Scientist: The target is a Cro/CI family transcriptional regulator from Pseudomonadota, possibly just one domain of it: MDKLIAYINSLDKQARADFVSRCGTSENYMRKARSTGQQFRCELCVAIERASSGAVTRRDLREDWADVWPELAAQGAQA

The starting binder is a nanobody, numbered sequentially along its chain: DVQLQASGGGSVQAGGSLRLSCVASQNIVSEWPMGWYRQVPGSQRERVALIMNHMIQYAGSVEGRFTISRDNAKNSIYLQMNNLKPEDSAVYYCRAVWDSDYWGQGTQVTVSS

Colleague: Every structure and effect here is a computed prediction, with no experimental confirmation.

Scientist: Is Leu50Asn, in the binder's CDR2, affinity-enhancing, affinity-reducing or neutral?

Colleague: Affinity-enhancing, by prediction, so it becomes the baseline. Leu50 only grazes the target's Ser10, and asparagine makes no steady contact. However, the binder's Arg95 now packs against Ser10, so the benefit may be indirect, with a smaller, polar residue letting the binder settle differently.

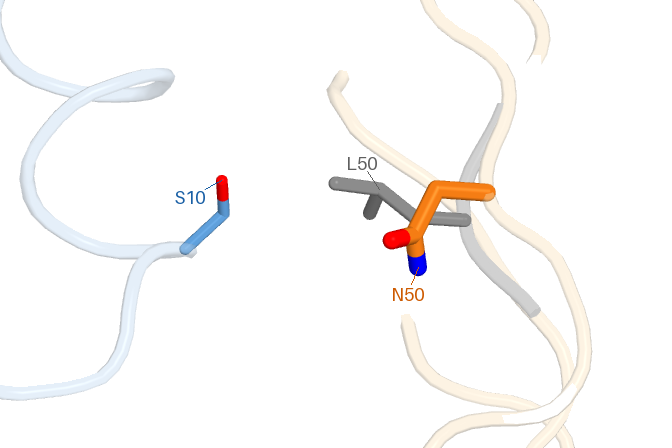
Leu50Asn near Ser10, with the old side chain in gray, the new one in orange and the target in blue. Each close-up shows one of several predicted models, with close polar atoms joined by dashes; the text goes by what most predictions agree on, which may be fewer bonds.

Scientist: Is the Met55Trp variant a better binder than that baseline?

Colleague: No, they're predicted to be on par, so methionine stays. This CDR2 residue lies against the target's Ser53 and Ala55. Tryptophan keeps Ala55 and reaches Tyr7 and Leu11, but gives up Ser53, while the binder's Arg95 stops packing on Ser10. The gains and losses may cancel.

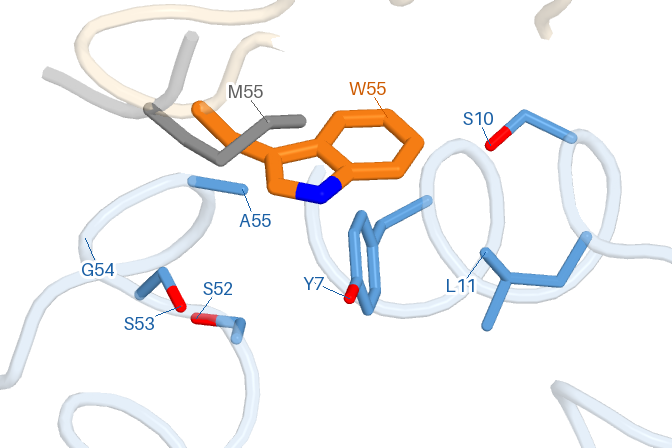
Met55Trp beside target residues including Tyr7, Leu11, Ser53 and Ala55.

Scientist: Would it bind better or worse after Val97Ile, in CDR3?

Colleague: Far worse, the prediction says. Valine rests against Asn9 and Ser10 on a target helix, and with isoleucine no reliable binding arrangement emerges. Isoleucine is only one carbon larger, which suggests there is little spare room here.

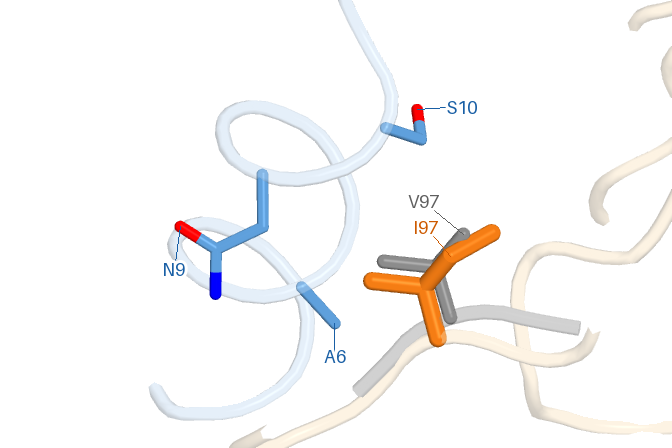
Val97Ile with the target's Ala6, Asn9 and Ser10.

Scientist: I only want variants that improve binding. Does Asp101Tyr qualify?

Colleague: It doesn't; predicted binding drops sharply. This CDR3 aspartate just brushes the target's Asn9, yet the tyrosine variant has no convincing placement on the target. So faint a contact doesn't explain the loss. Aspartate might support the loop's shape, or the ring might get in the way.

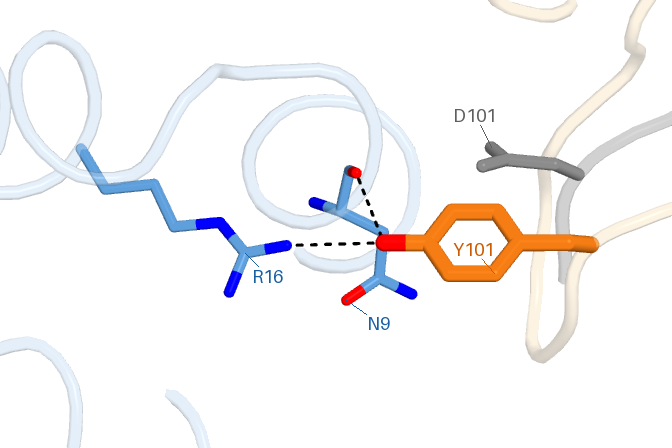
Asp101Tyr with the target's Asn9 and Arg16.

Scientist: Does Trp98Phe, also in CDR3, improve recognition of the target?

Colleague: Yes, predicted recognition improves, and the swap joins Leu50Asn in the baseline. Tryptophan lies against the target's Asp2, Lys3 and Ala6, with a backbone hydrogen bond to Asn9. Phenylalanine sits on Met1 instead, and the binder's Asp99 loses a salt bridge to the target's Arg34. In exchange, Trp32 in CDR1 gains packing on Met1, Asp2 and Lys3. The smaller ring may let both aromatics fit around the target's N-terminus.

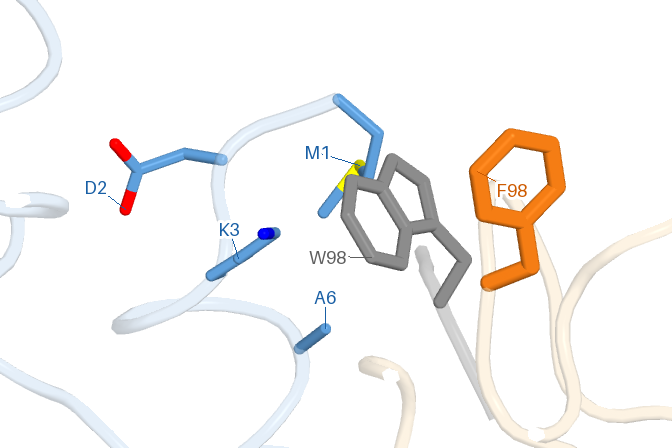
Trp98Phe with the target's Met1, Asp2, Lys3 and Ala6.

Scientist: Does Asp99Asn, next door, help or hurt?

Colleague: It hurts predicted binding. Aspartate makes only glancing contact with the target's Met1, and asparagine has no lasting contact. The binder's Trp32 and Phe98 both lose Met1 too. Since the swap keeps the size but removes the charge, that charge may help position the loop.

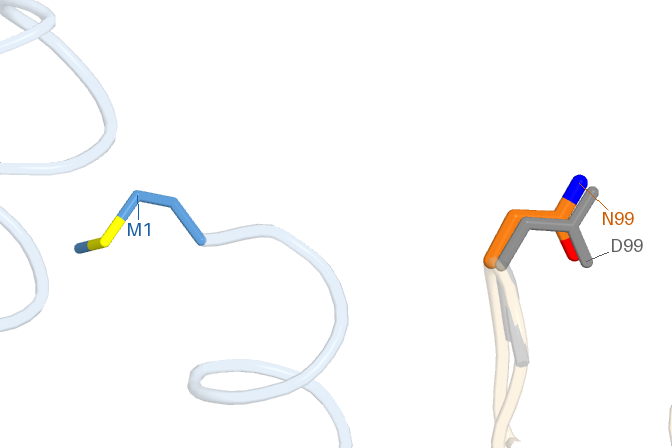
Asp99Asn near the target's Met1.

Scientist: How would you classify Asn53Ser, in CDR2?

Colleague: Strongly affinity-reducing, as modelled. Asn53 packs against the target's Ala55 and hydrogen-bonds to its backbone. With serine, the complex can't be placed with confidence. Serine can form hydrogen bonds too, but is probably too short to make this one from the same position.

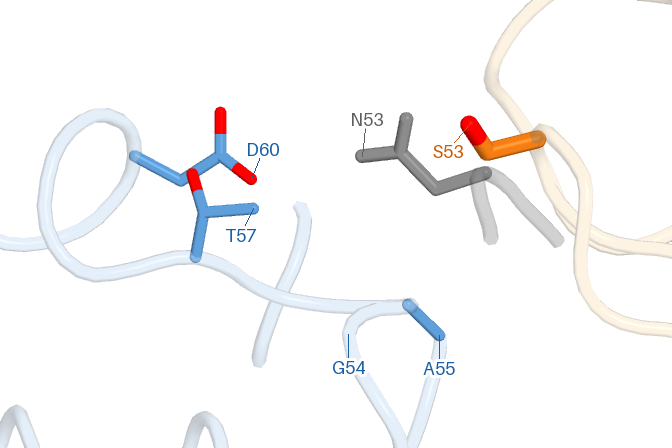
Asn53Ser with the target's Gly54, Ala55, Thr57 and Asp60.

Scientist: Is the Asp99Glu version a better binder than the baseline?

Colleague: No, the prediction puts them level, and aspartate stays. Glutamate skims the target's Met1 just as aspartate does. The longer acid is tolerated where the neutral amide is not, which suggests charge matters more here than exact length.

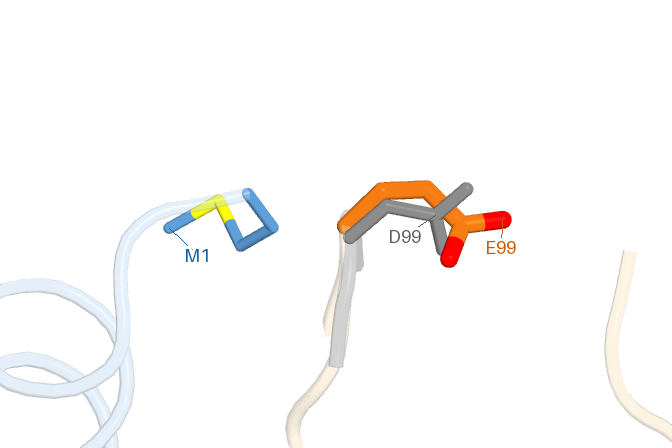
Asp99Glu near the target's Met1.

Scientist: Would binding be better or worse with Val97Ser?

Colleague: It's expected to be much worse. In the current baseline, valine nestles against the target's Ala6 and Ser10, whereas the serine variant finds no dependable fit. Serine is smaller and polar, so it probably can't replace that nonpolar packing. Together with isoleucine, this points to narrow requirements for size and chemistry.

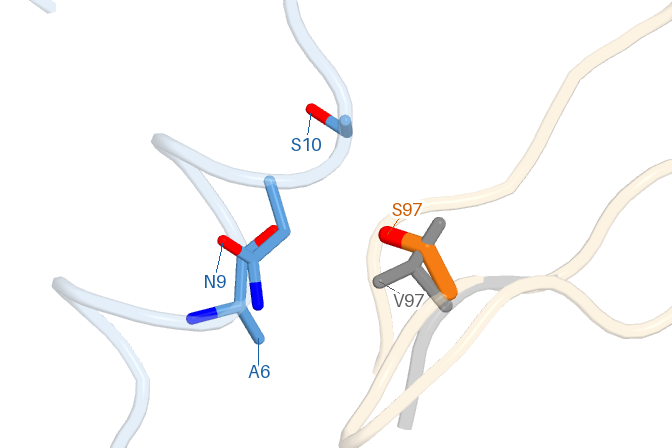
Val97Ser, laid onto the earlier design's pose, with the target's Ala6, Asn9 and Ser10.

Scientist: Does His54Arg, in CDR2, qualify as an improvement?

Colleague: It qualifies; predicted binding goes up, and it is carried into the baseline. Histidine packs against Gly54 in a target loop. Arginine keeps that contact and adds a salt bridge to the target's Glu49. Its length and dependable positive charge suit an acidic partner, which likely explains the gain.

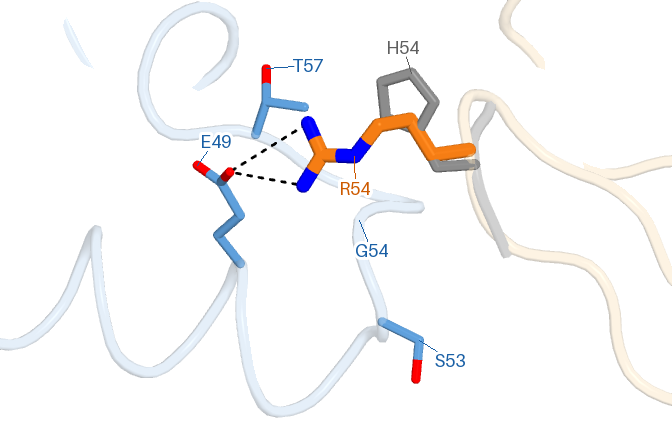
His54Arg with the target's Glu49, Ser53, Gly54 and Thr57.

Scientist: Does Met52Phe, in the same binder loop, improve recognition?

Colleague: No, predicted recognition worsens greatly. Methionine fits against the target's Lys3, Tyr7 and Ala55, spanning a helix and a loop. Phenylalanine leaves the binding mode unresolved. Both are hydrophobic, but a flexible chain can presumably follow this surface where a rigid ring cannot.

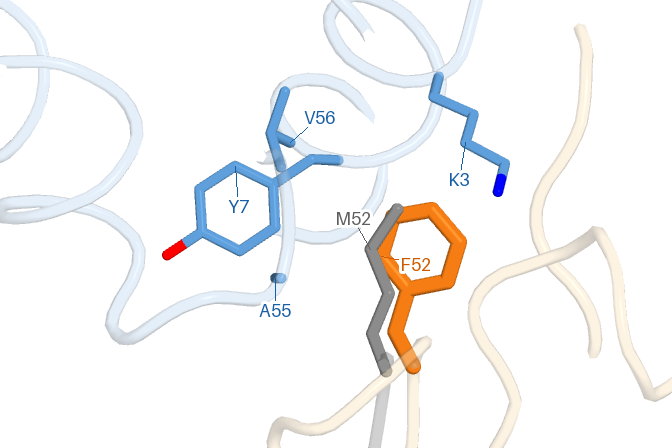
Met52Phe with the target's Lys3, Tyr7, Ala55 and Val56.

Scientist: Does Phe98Leu help or hurt?

Colleague: It hurts badly in the prediction. Phenylalanine packs against the target's Met1, while leucine merely grazes Ala6, and the binder's Trp32 loses Met1 as well. Hydrophobicity alone seems insufficient. Of the three residues seen here, phenylalanine appears to have the best size and shape for that methionine.

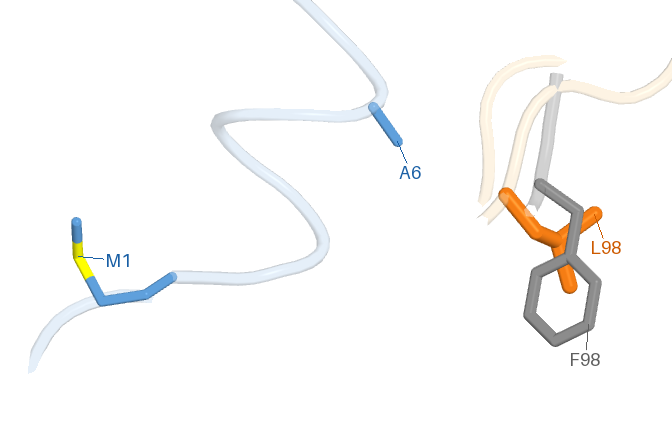
Phe98Leu with the target's Met1 and Ala6.

Scientist: Is Met55Arg enhancing, reducing or neutral for affinity?

Colleague: Reducing, according to the prediction. Arginine retains methionine's contacts with the target's Ser53 and Ala55 and adds Tyr7, so lost contacts don't explain it. Putting a charge against this uncharged patch may be costly, which would fit with neutral tryptophan being tolerated.

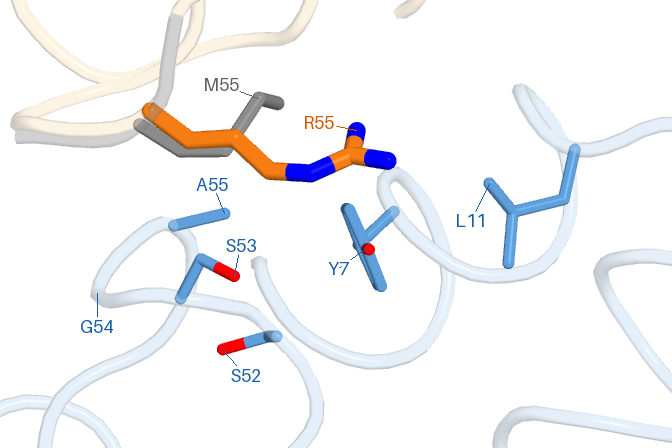
Met55Arg beside target residues including Tyr7, Ser53 and Ala55.

Scientist: Does Glu31Asp, in CDR1, make a better binder?

Colleague: No, they're predicted to bind about equally, so glutamate remains. Either acid packs against the target's Lys3 and forms a salt bridge with it. Lysine's long, flexible side chain can probably adjust to the shorter partner.

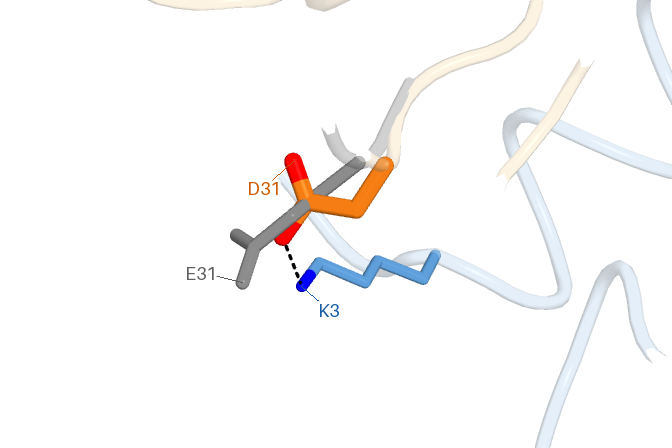
Glu31Asp with the target's Lys3.

Scientist: Would it bind better or worse after Met52Tyr?

Colleague: Far worse, by prediction. Methionine's fit against the target's Lys3, Tyr7 and Ala55 gives way to a complex with no trustworthy arrangement. Tyrosine fares like phenylalanine despite its hydroxyl, which strengthens the inference that a bulky ring is the problem.

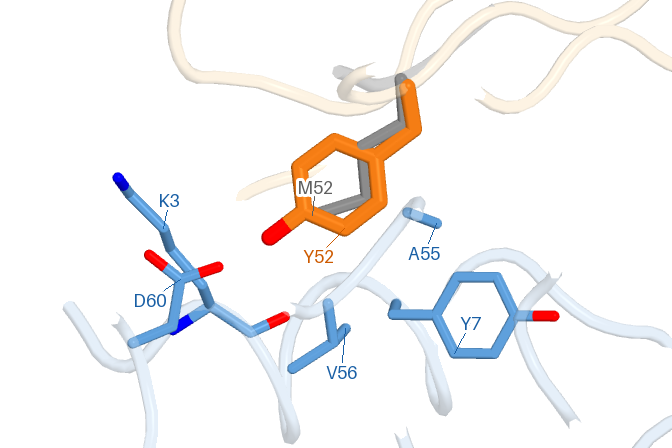
Met52Tyr, laid onto the earlier design's pose, with target residues including Lys3, Tyr7 and Ala55.

Scientist: Does Asp99Tyr qualify as improving binding?

Colleague: It doesn't; computed binding falls a long way. Where aspartate hardly reaches the target's Met1, tyrosine packs against its Asp2 and hydrogen-bonds to it. But the binder's Trp32 and Phe98 both come off Met1, as they do with asparagine. The new bond apparently can't make up for losing the charge and that packing.

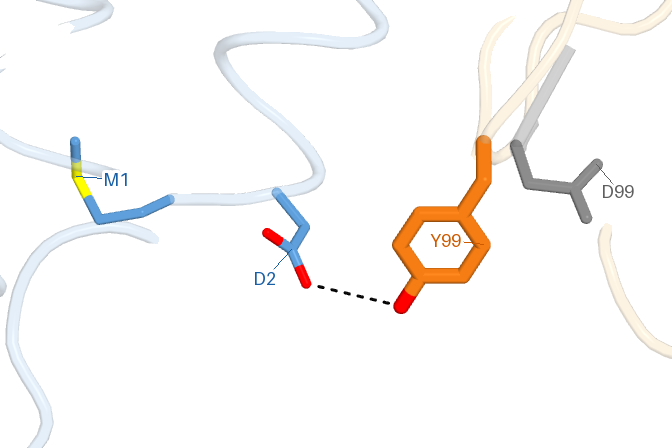
Asp99Tyr with the target's Met1 and Asp2.

Scientist: Does Arg54Asp improve recognition?

Colleague: No, modelled recognition worsens, so arginine stays. Aspartate loses the salt bridge to the target's Glu49 and keeps only a faint touch on its Gly54. It is short and carries the same charge as Glu49, so the result supports a preference for a long, positive side chain.

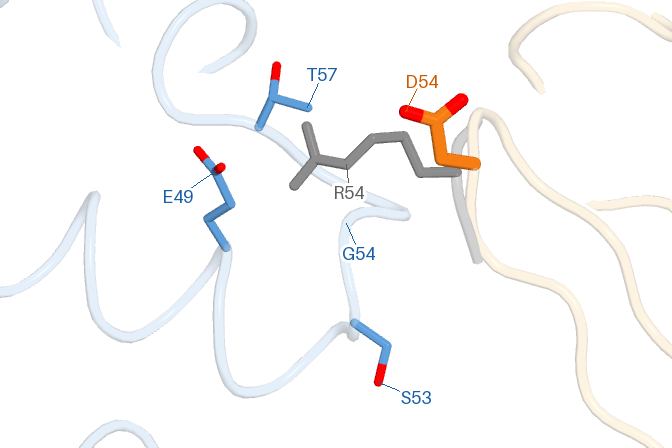
Arg54Asp with the target's Glu49, Ser53, Gly54 and Thr57.

Scientist: Does Arg95Ser, in CDR3, help or hurt?

Colleague: It hurts, with a large predicted loss. Arginine lies against the target's Ser10 and hydrogen-bonds to its backbone. Serine holds no stable contact, probably for lack of reach, and the binder's Phe98 also leaves Met1. Arg95 may therefore anchor the wider loop.

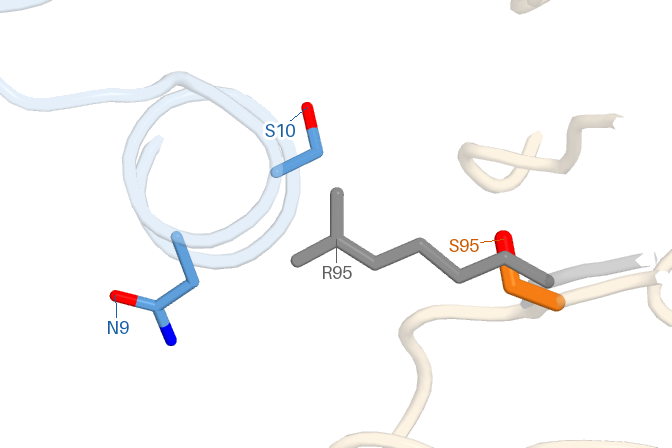
Arg95Ser with the target's Asn9 and Ser10.

Scientist: Which design comes out best overall?

Colleague: The one with Leu50Asn+Trp98Phe+His54Arg. It has a confidently modelled interface and is predicted to bind far better than the starting nanobody. Its sequence is: DVQLQASGGGSVQAGGSLRLSCVASQNIVSEWPMGWYRQVPGSQRERVANIMNRMIQYAGSVEGRFTISRDNAKNSIYLQMNNLKPEDSAVYYCRAVFDSDYWGQGTQVTVSS

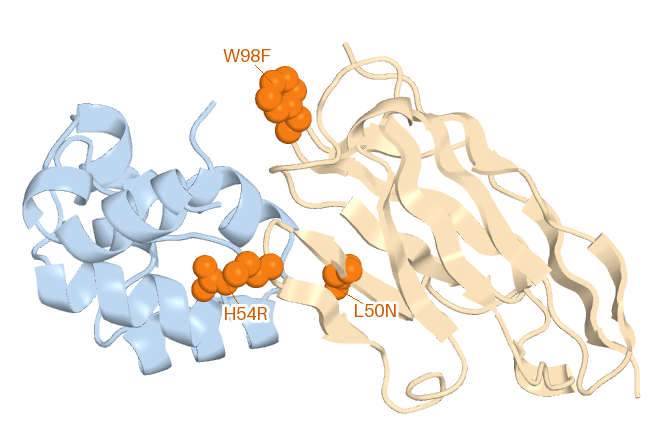
The whole final complex, with the target in pale blue, the binder in pale orange and the side chains that differ from the start as orange spheres.

Scientist: So what does this target want from a binder?

Colleague: The predictions favor gripping two neighboring regions. At the target's N-terminus and first helix, they favor the binder's Phe98 and Trp32 on Met1, an acid at 31 facing Lys3, Pro33 and a compact Val97 against Ala6 and Ser10, and Arg95 reaching the backbone of Ser10. Trp32 and Pro33 are never swapped, so only their contacts speak for them.

Around the target's Glu49 to Ala55, they favor the binder's flexible Met52 bridging across to the first helix, Asn53 bonding to the backbone of Ala55, Arg54 pairing with Glu49, and an uncharged, hydrophobic residue at 55. At the margins, they prefer asparagine to leucine at binder position 50, an acid at 99, and aspartate to tyrosine at 101.

On the binder, they argue against rings at 52, isoleucine or serine at 97, serine at 53 or 95, leucine at 98, aspartate at 54 and arginine at 55. Above all, they disfavor buying a new contact at the cost of the packing on the target's Met1.